Recognition of the ribonuclease P protein component by a minibinder

A phenylalanine on a helix of the Planctomycetota ribonuclease P protein component marks this site. Two isoleucines and a tyrosine accompany it, with a strand edge and many lysines and arginines nearby.

Target: MNNVDLSERFPKEHRLRKIPGFIRVYQHRCSVSDRLVILYGCRNEAGISRLGLSVSRKVGNAVVRNRWKRLLREAFRLSNQKLPVAIDLVVIPKRGGQPCLASLVNSLGSLSWELDRRLRKKIQGR

Starting 85-residue binder: EEYPLEGINYLIMAAMGLPVPKEKLEAMIAKTKAALKAYEEKYPDKEDDEDDYYFDLEDPDGNILEGGGNPSNLQQILKILEAKL

Folding the sequences together gives this model.
């Protein structure tokens, strides 16, 4: 990848890249899923939502996995203004999924708000 | 009840204190050491940049973490896996 536009469309502050960040999300044990993906999430203090990806080799070969990653990043970018604020998300594609941009935008939108609802309950119940 | 563990990389499971089969840990440690050594031999003085994708971290079951393969992450991965062993 040598396209500067792709790098600028998914800036590093929206990326969950470091091991402690992934660990923190999974340790919250809060997940939702649909036919395409599983989302794990937790609140952050960055004020923006961030995306981490965990794509299994069981989903497909390198071409298929790279397509999943590109679609998920674009779907997240397009959804950002409609997503709940200040949530770190880790997205896991499911085997057998047939992703397209529109379906992933829909999945991220609906699942992230269900996740936000569950995260609000965990905070209030503690 | 609604936190499935399928698709979670064994590194994350180890870090969470969840059980990981010893042979999986040993396989990940060996691969991580080999990758780090190969990278250091090829680029002995290159500074790690977290925004550079060198390779993704794959566990023995094919679960891949994006960006987990850069040298700084590989050293952190070794510390986590070896502490669990």

Every structure and outcome here reflects a computed picture of the interface, and none is a measurement. The binder lays its first helix against target Ile19, Phe22, Ile23 and Tyr26, and pairs its second strand with target Leu53, Val55 and Arg57. Each variant is compared with the parent, the best design so far. Mutated residues always belong to the binder, and their contact partners to the target.

(1) Leu5→Phe/Glu40→Lys/Phe55→Ile/Gln76→Lys. Loop residue Leu5 grazes Tyr40, and Gln76 in the third helix rests on Pro20; the other two have no lasting contact. Predicted binding is essentially unchanged, and the parent stays. Phe5 meets Tyr26, Arg29 and Tyr40, but Lys76 leaves Pro20 and the binder shifts, so gains and losses may cancel.

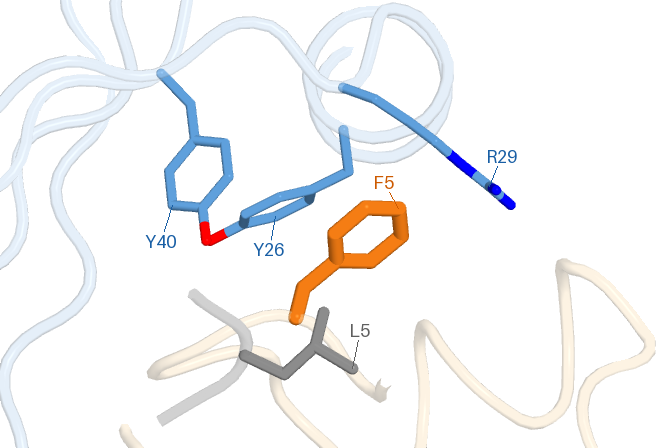
Leu5→Phe, with the old side chain gray, the new one orange, and target Tyr26, Arg29 and Tyr40 blue. The close-ups each come from a single predicted structure, whose polar contacts are dashed; some don't hold up in repeat predictions, and the text doesn't count them.

(2) Leu5→Phe/Asp51→Asn/Gly67→Ile. Leu5 brushes Tyr40, loop residue Asp51 forms salt bridges with Lys12 and Arg17, and Gly67 in the second strand scarcely reaches Arg17. This variant is predicted to bind far more tightly and becomes the parent. Phe5 lies against Arg29, Asn51 against Lys12, and Ile67 against Ile19 and Phe22. Covering hydrophobic surface that glycine leaves open is a plausible cause, although no mutation is isolated.

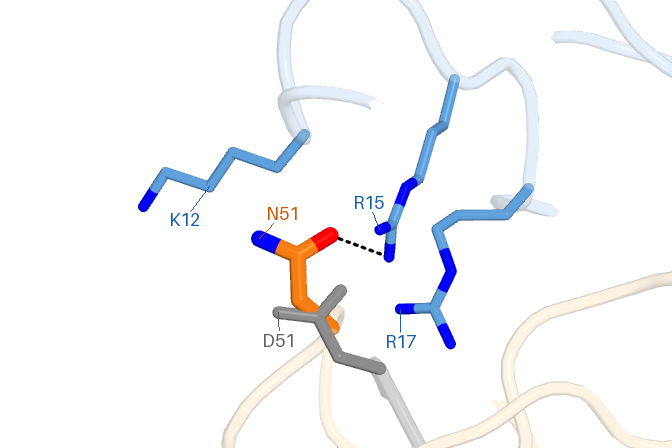
Asp51→Asn beside target Lys12, Arg15 and Arg17.

(3) Glu50→Trp/Asn51→Glu/Glu66→Met. Loop residue Glu50 pairs with Lys18 and makes a backbone hydrogen bond to Arg17, Asn51 touches Lys12, and strand residue Glu66 bridges Lys69 and Arg73. The result is inferior by the score. Trp50 and Glu51 disengage, while Met66 keeps the backbone pairing with Leu53 but cannot form salt bridges. Lost charge pairing probably contributes.

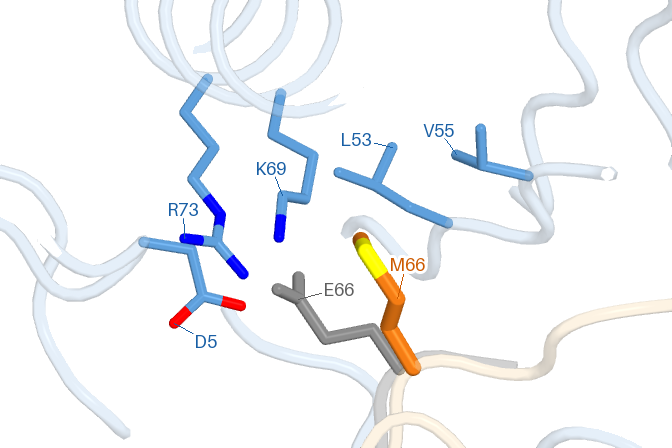
Glu66→Met with target Leu53, Val55, Lys69 and Arg73.

(4) Phe5→Leu/Glu50→Arg/Gln76→Arg. In the parent these residues contact Arg29, the Arg17–Lys18 segment and Pro20, respectively. The mutations are predicted to be tolerated, without gain, and are not kept. Leu5 and Arg50 find no stable partner, while Arg76 spans Ile19 and Pro20. Phe5 and Glu50 thus seem dispensable, unless Arg76 compensates.

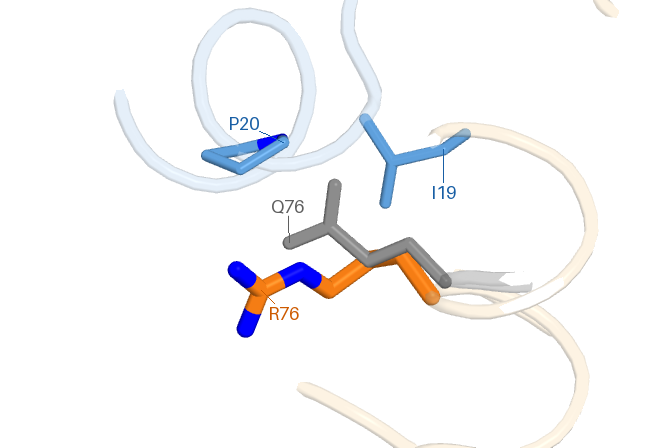
Gln76→Arg near target Ile19 and Pro20.

(5) Pro4→Tyr/Ile12→His/Asn51→Trp/Gln76→Val. The Pro4 backbone bonds to Tyr40, Ile12 in the first helix sits against Phe22 and Tyr26, Asn51 meets Lys12, and Gln76 meets Pro20. The predicted effect is negative. Tyr4 keeps its bond, Trp51 makes backbone bonds to Lys12 and Arg17, and Val76 reaches Ile19, but His12 loses Phe22. A polar ring may suit this hydrophobic patch poorly.

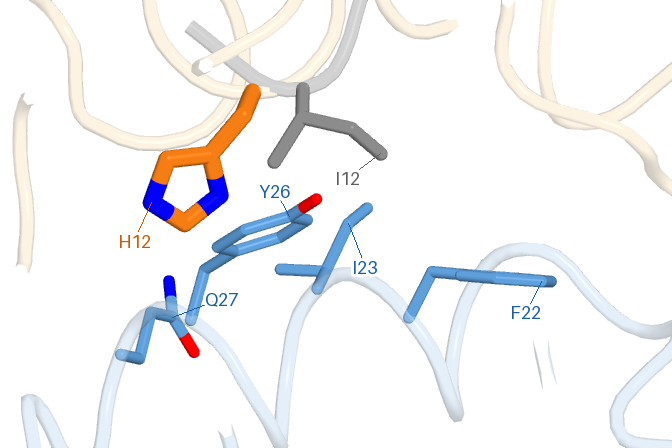
Ile12→His among target Phe22, Ile23, Tyr26 and Gln27.

(6) Ala15→Leu/Asn51→Gly/Asn73→Glu. Helical Ala15 touches Ile23, Asn51 touches Lys12, and Asn73 in the third helix hydrogen-bonds to the backbone of Arg17 and Ile19. The variant is predicted to bind more weakly. Leu15 still meets Ile23, Gly51 loses contact, and Glu73 trades those hydrogen bonds for a salt bridge with Lys18. An amide can both donate and accept, which may fit this stretch of backbone better than a carboxylate does.

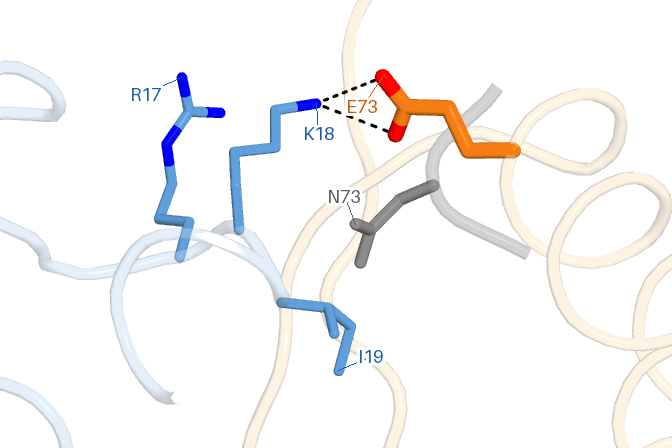
Asn73→Glu alongside target Arg17, Lys18 and Ile19.

(7) Glu50→Trp/Glu66→Met/Gln76→Arg. Glu50 pairs with Lys18, Glu66 pairs with Lys69 and Arg73, and Gln76 lies on Pro20. This combination is predicted to be severely damaging. Arg76 retains Pro20, but Trp50 is unengaged and Met66 forms no salt bridges. Since variant 4 tolerates Arg76 and the loss of Glu50, suspicion falls on Met66, though tryptophan may carry its own cost.

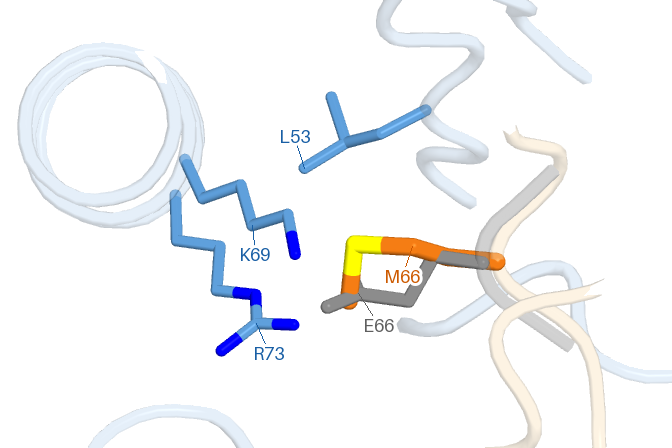
Glu66→Met opposite target Leu53, Lys69 and Arg73.

(8) Glu1→Arg/Glu6→Ile/Glu58→Gln/Asn63→Phe. Glu1 skims Ser31, Glu6 has no regular partner, Glu58 in the first strand pairs with Arg57, and Asn63 lightly touches Val55 and Ser56. By the score, the variant is inferior. Arg1 is free, Ile6 gains Ile38 and Tyr40, and Phe63 leans on Ser56. Gln58 stays against Arg57 without the salt bridge, a loss that may outweigh the added packing.

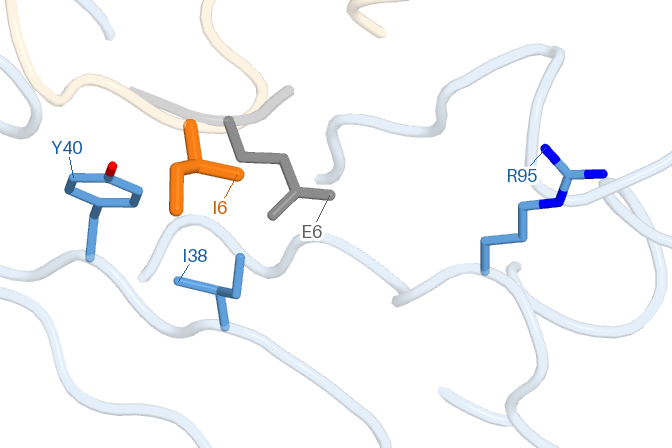
Glu6→Ile with target Ile38, Tyr40 and Arg95.

(9) Glu6→Lys/Ile64→Ser/Ile67→Met/Gly69→Ala. Strand residue Ile64 pairs with the Val55 backbone and touches Arg57 and Arg65. Ile67 covers Ile19 and Phe22, Gly69 grazes Arg17, and Glu6 is free. The predicted effect is positive, making this the new parent. Ser64 forms a backbone bond to Ser54, Met67 keeps both hydrophobic partners, and Lys6 and Ala69 have none. Elsewhere, binder Gly62 bonds to Ser56, binder Asn70 bonds to Arg17, and binder Asp49 replaces Glu50 as the partner of target Lys18. The small serine may let the strand settle differently, but the credit cannot be divided.

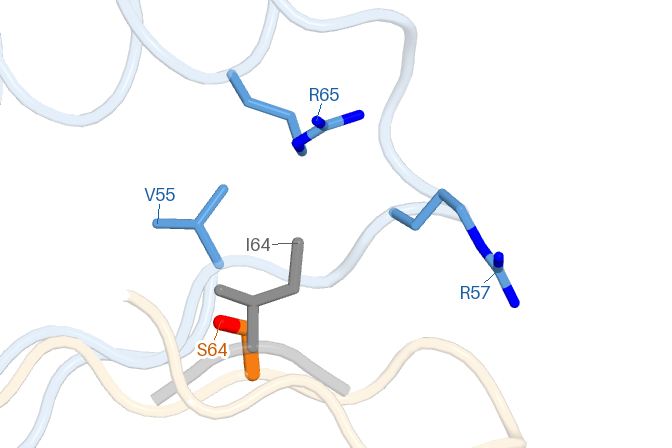
Ile64→Ser beside target Val55, Arg57 and Arg65.

(10) Glu1→Gln/Leu65→Gln/Glu66→Lys. Glu1 is unengaged, strand residue Leu65 rests on Phe22, and Glu66 bridges Lys69 and Arg73. The variant is predicted to bind much more weakly. Gln1 remains free and Gln65 adds hydrogen bonds to Tyr26 and the Leu53 backbone, but Lys66 places a positive charge beside Arg73. Repulsion is a likely cause, perhaps compounded as binder Ile12 loses Phe22 and Ile23.

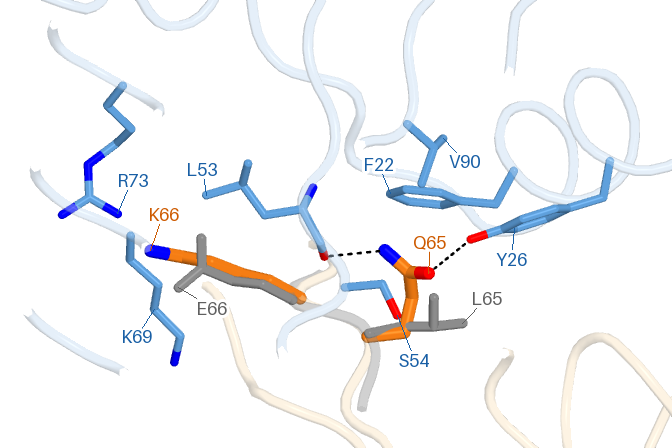
Leu65→Gln/Glu66→Lys with target Phe22, Tyr26, Leu53, Lys69 and Arg73.

(11) Asn51→Asp/Ser64→Ile/Asn73→Glu. Asn51 and Ser64 make backbone bonds to Arg17 and Ser54, respectively, and Asn73 holds the main chain of Arg17 and Ile19. The score rates this variant far inferior. Asp51 hardly reaches Arg17, Ile64 recovers its earlier contacts, and Glu73 pairs with Lys18. Binder Asp49, Gly62 and Asn70 lose the bonds gained in variant 9, suggesting that one salt bridge cannot replace this polar network.

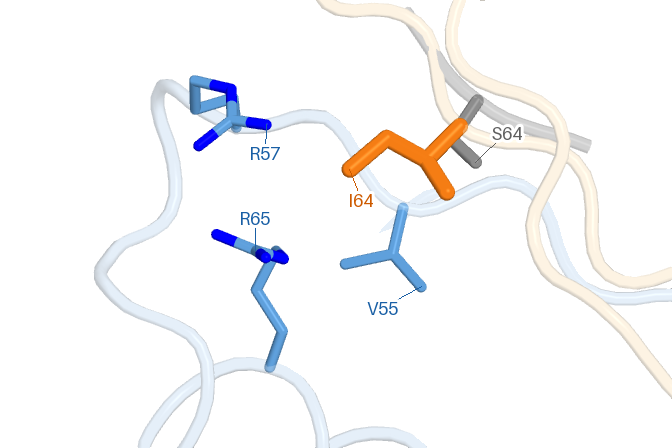
Ser64→Ile near target Val55, Arg57 and Arg65.

(12) Asn9→Ser/Asn51→Asp/Asn73→Glu. Loop residue Asn9 has no lasting contact, while Asn51 bonds to Arg17 and Asn73 to the backbone of Arg17 and Ile19. The predicted effect is strongly negative. Ser9 stays free, both new acids pair with Arg17, and Glu73 also pairs with Lys18. The backbone grip of Asn73 and the bond from binder Asn70 disappear, so precise hydrogen bonding seems to matter more here than opposite charge.

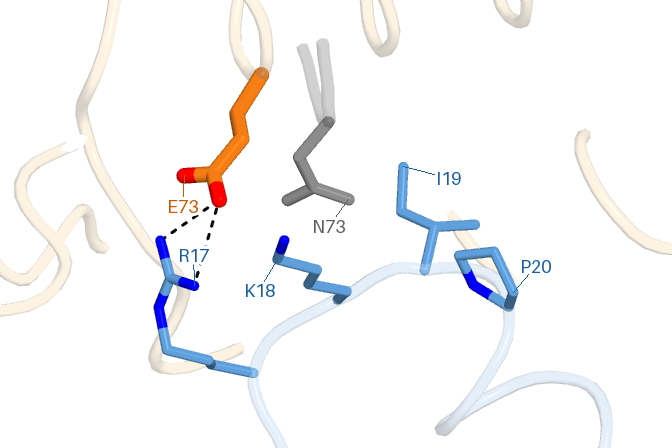
Asn73→Glu with target Arg17, Lys18, Ile19 and Pro20.

(13) Asn51→Trp/Ser64→Val/Asn70→Gln/Asn73→Tyr. All three asparagines bond to Arg17, Asn73 also bonds to Ile19, and Ser64 bonds to Ser54. Together the mutations are predicted to be highly damaging. Val64 preserves its bond, but Trp51 and Gln70 make only glancing contacts, and Tyr73 merely lies against Lys18. The larger side chains probably cannot reproduce the asparagines' geometry.

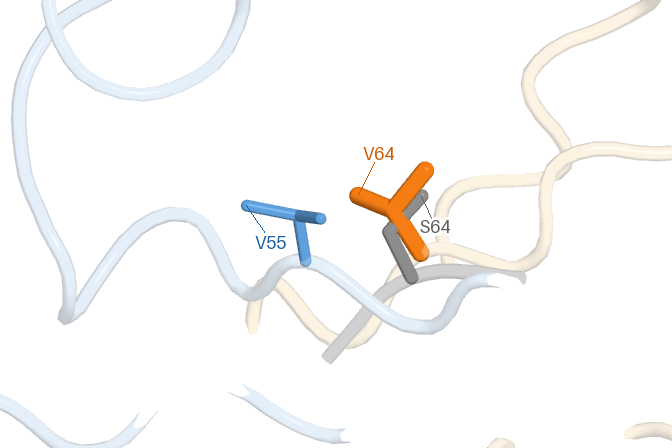
Ser64→Val next to target Val55.

(14) Leu11→Ile/Leu65→Met/Asn73→Asp. Helical Leu11 touches Ile19, Leu65 touches Phe22, and Asn73 bonds to the backbone on either side of Lys18. Much weaker binding is predicted. Ile11 and Met65 keep their partners, whereas Asp73 abandons the backbone for a salt bridge with Lys18. Aspartate matches asparagine in shape but lacks its hydrogen-bond donor, which points to the amide without proving its role.

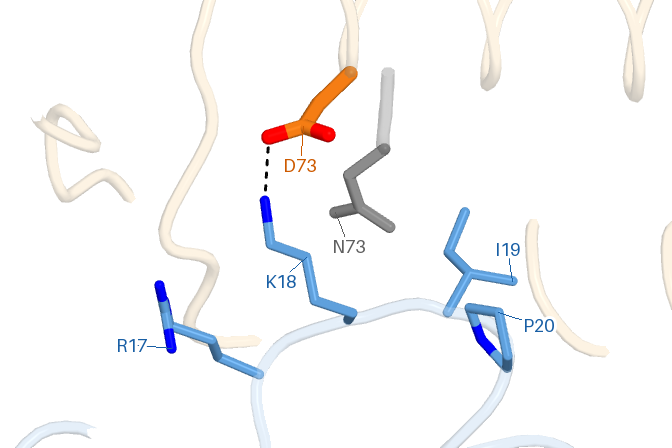
Asn73→Asp beside target Arg17, Lys18, Ile19 and Pro20.

(15) Pro4→Leu/Asp48→Glu/Gly62→Asn/Leu65→Phe. Pro4 brushes Tyr40, Asp48 is free, strand residue Gly62 makes backbone bonds to Ser56 and Arg57, and Leu65 meets Phe22. The variant is far inferior by the score. It cannot be placed reliably on the target, so no contacts explain the result. Crowding of the paired strand by Asn62 or Phe65 is one possibility.

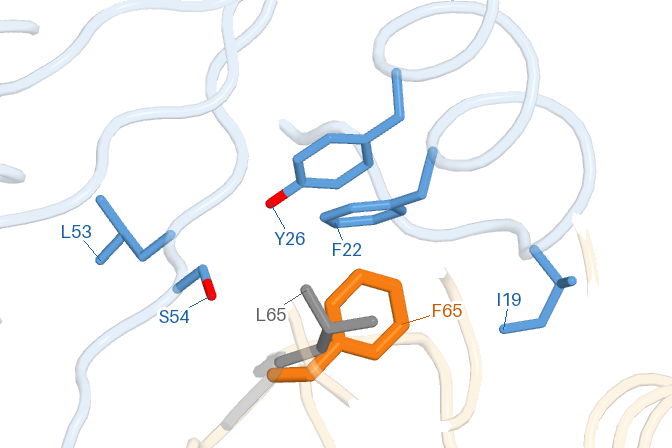
Leu65→Phe with target Ile19, Phe22, Tyr26, Leu53 and Ser54.

(16) Asp49→Trp/Glu58→Tyr/Asn63→Leu/Ser64→Ile. Loop residue Asp49 engages Lys12 and Lys18, Glu58 pairs with Arg57, Asn63 skims Ser56 and Lys58, and Ser64 bonds to Ser54. This variant is predicted to bind far more weakly. Trp49 detaches, Tyr58 lies on Arg57, Leu63 lies on Ser56, and Ile64 regains Val55 and Arg65. Exchanging salt bridges for packing appears costly on so basic a surface.

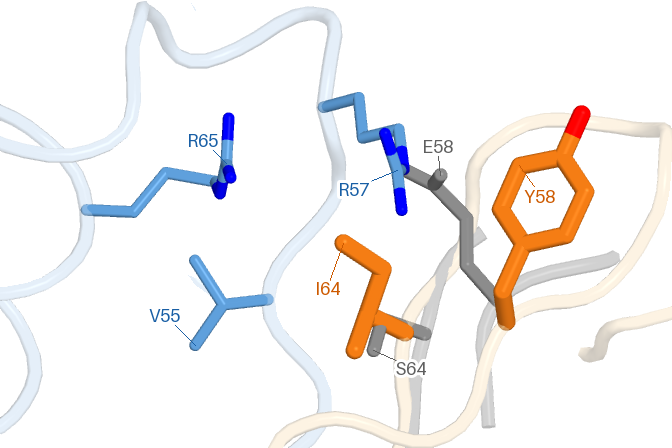
Glu58→Tyr/Ser64→Ile near target Val55, Arg57 and Arg65.

(17) Ile12→Arg/Asp49→Glu/Glu66→Ser. Ile12 nestles among Phe22, Ile23 and Tyr26, Asp49 pairs with Lys18, and Glu66 bridges Lys69 and Arg73. The predicted effect is sharply negative. The modelled complex is too uncertain for contacts to be read. A charge in the hydrophobic patch and the removal of Glu66 could each contribute.

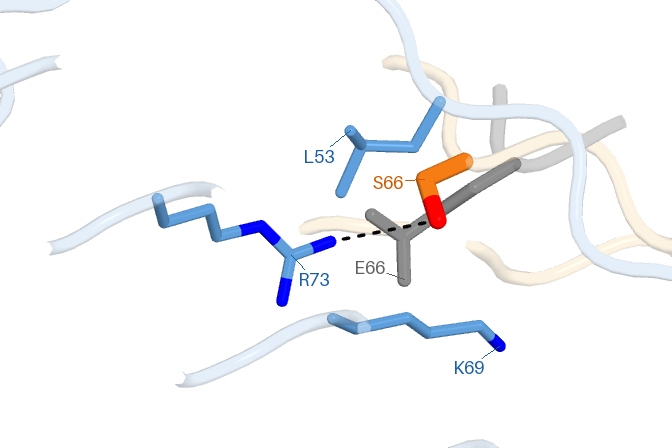
Glu66→Ser with target Leu53, Lys69 and Arg73.

The best design is variant 9, which carries Leu5→Phe/Glu6→Lys/Asp51→Asn/Ile64→Ser/Gly67→Met/Gly69→Ala. Its interface is modelled with confidence, and it is predicted to bind far more tightly than the starting binder.

Final sequence: EEYPFKGINYLIMAAMGLPVPKEKLEAMIAKTKAALKAYEEKYPDKEDDENDYYFDLEDPDGNSLEMGANPSNLQQILKILEAKL

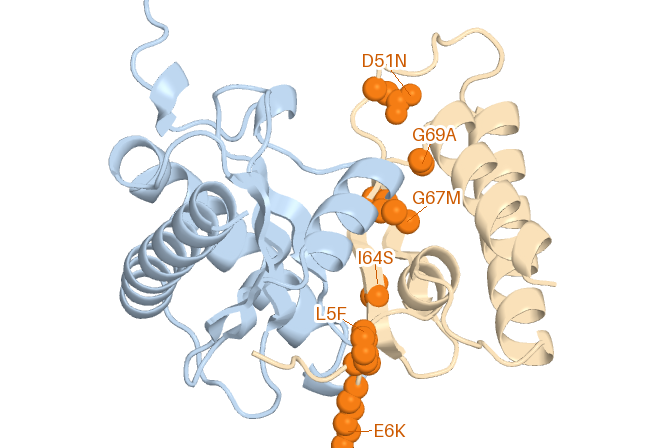
The final complex, with the target pale blue, the binder pale orange, and side chains that differ from the start as orange spheres.

The predictions favor a binder that covers target Ile19, Phe22, Ile23 and Tyr26 with nonpolar side chains, notably Leu11, Ile12, Leu65 and isoleucine or methionine at position 67. Along the paired strand they favor small residues, binder Gly62 and Ser64. Acids belong at particular sites: Glu66 facing target Lys69 and Arg73, Glu58 facing target Arg57, and Asp49 near target Lys18. The target segment from Arg17 to Ile19 instead appears to prefer compact neutral amides, above all binder Asn73, supported by Asn51 and Asn70.

The predictions disfavor polar or charged residues at binder position 12, loss of the acid at 66, added bulk along the paired strand, and an acid at 73 even when it gains a salt bridge. Because every variant combines mutations, each preference remains an inference, best supported where it recurs, at positions 66 and 73.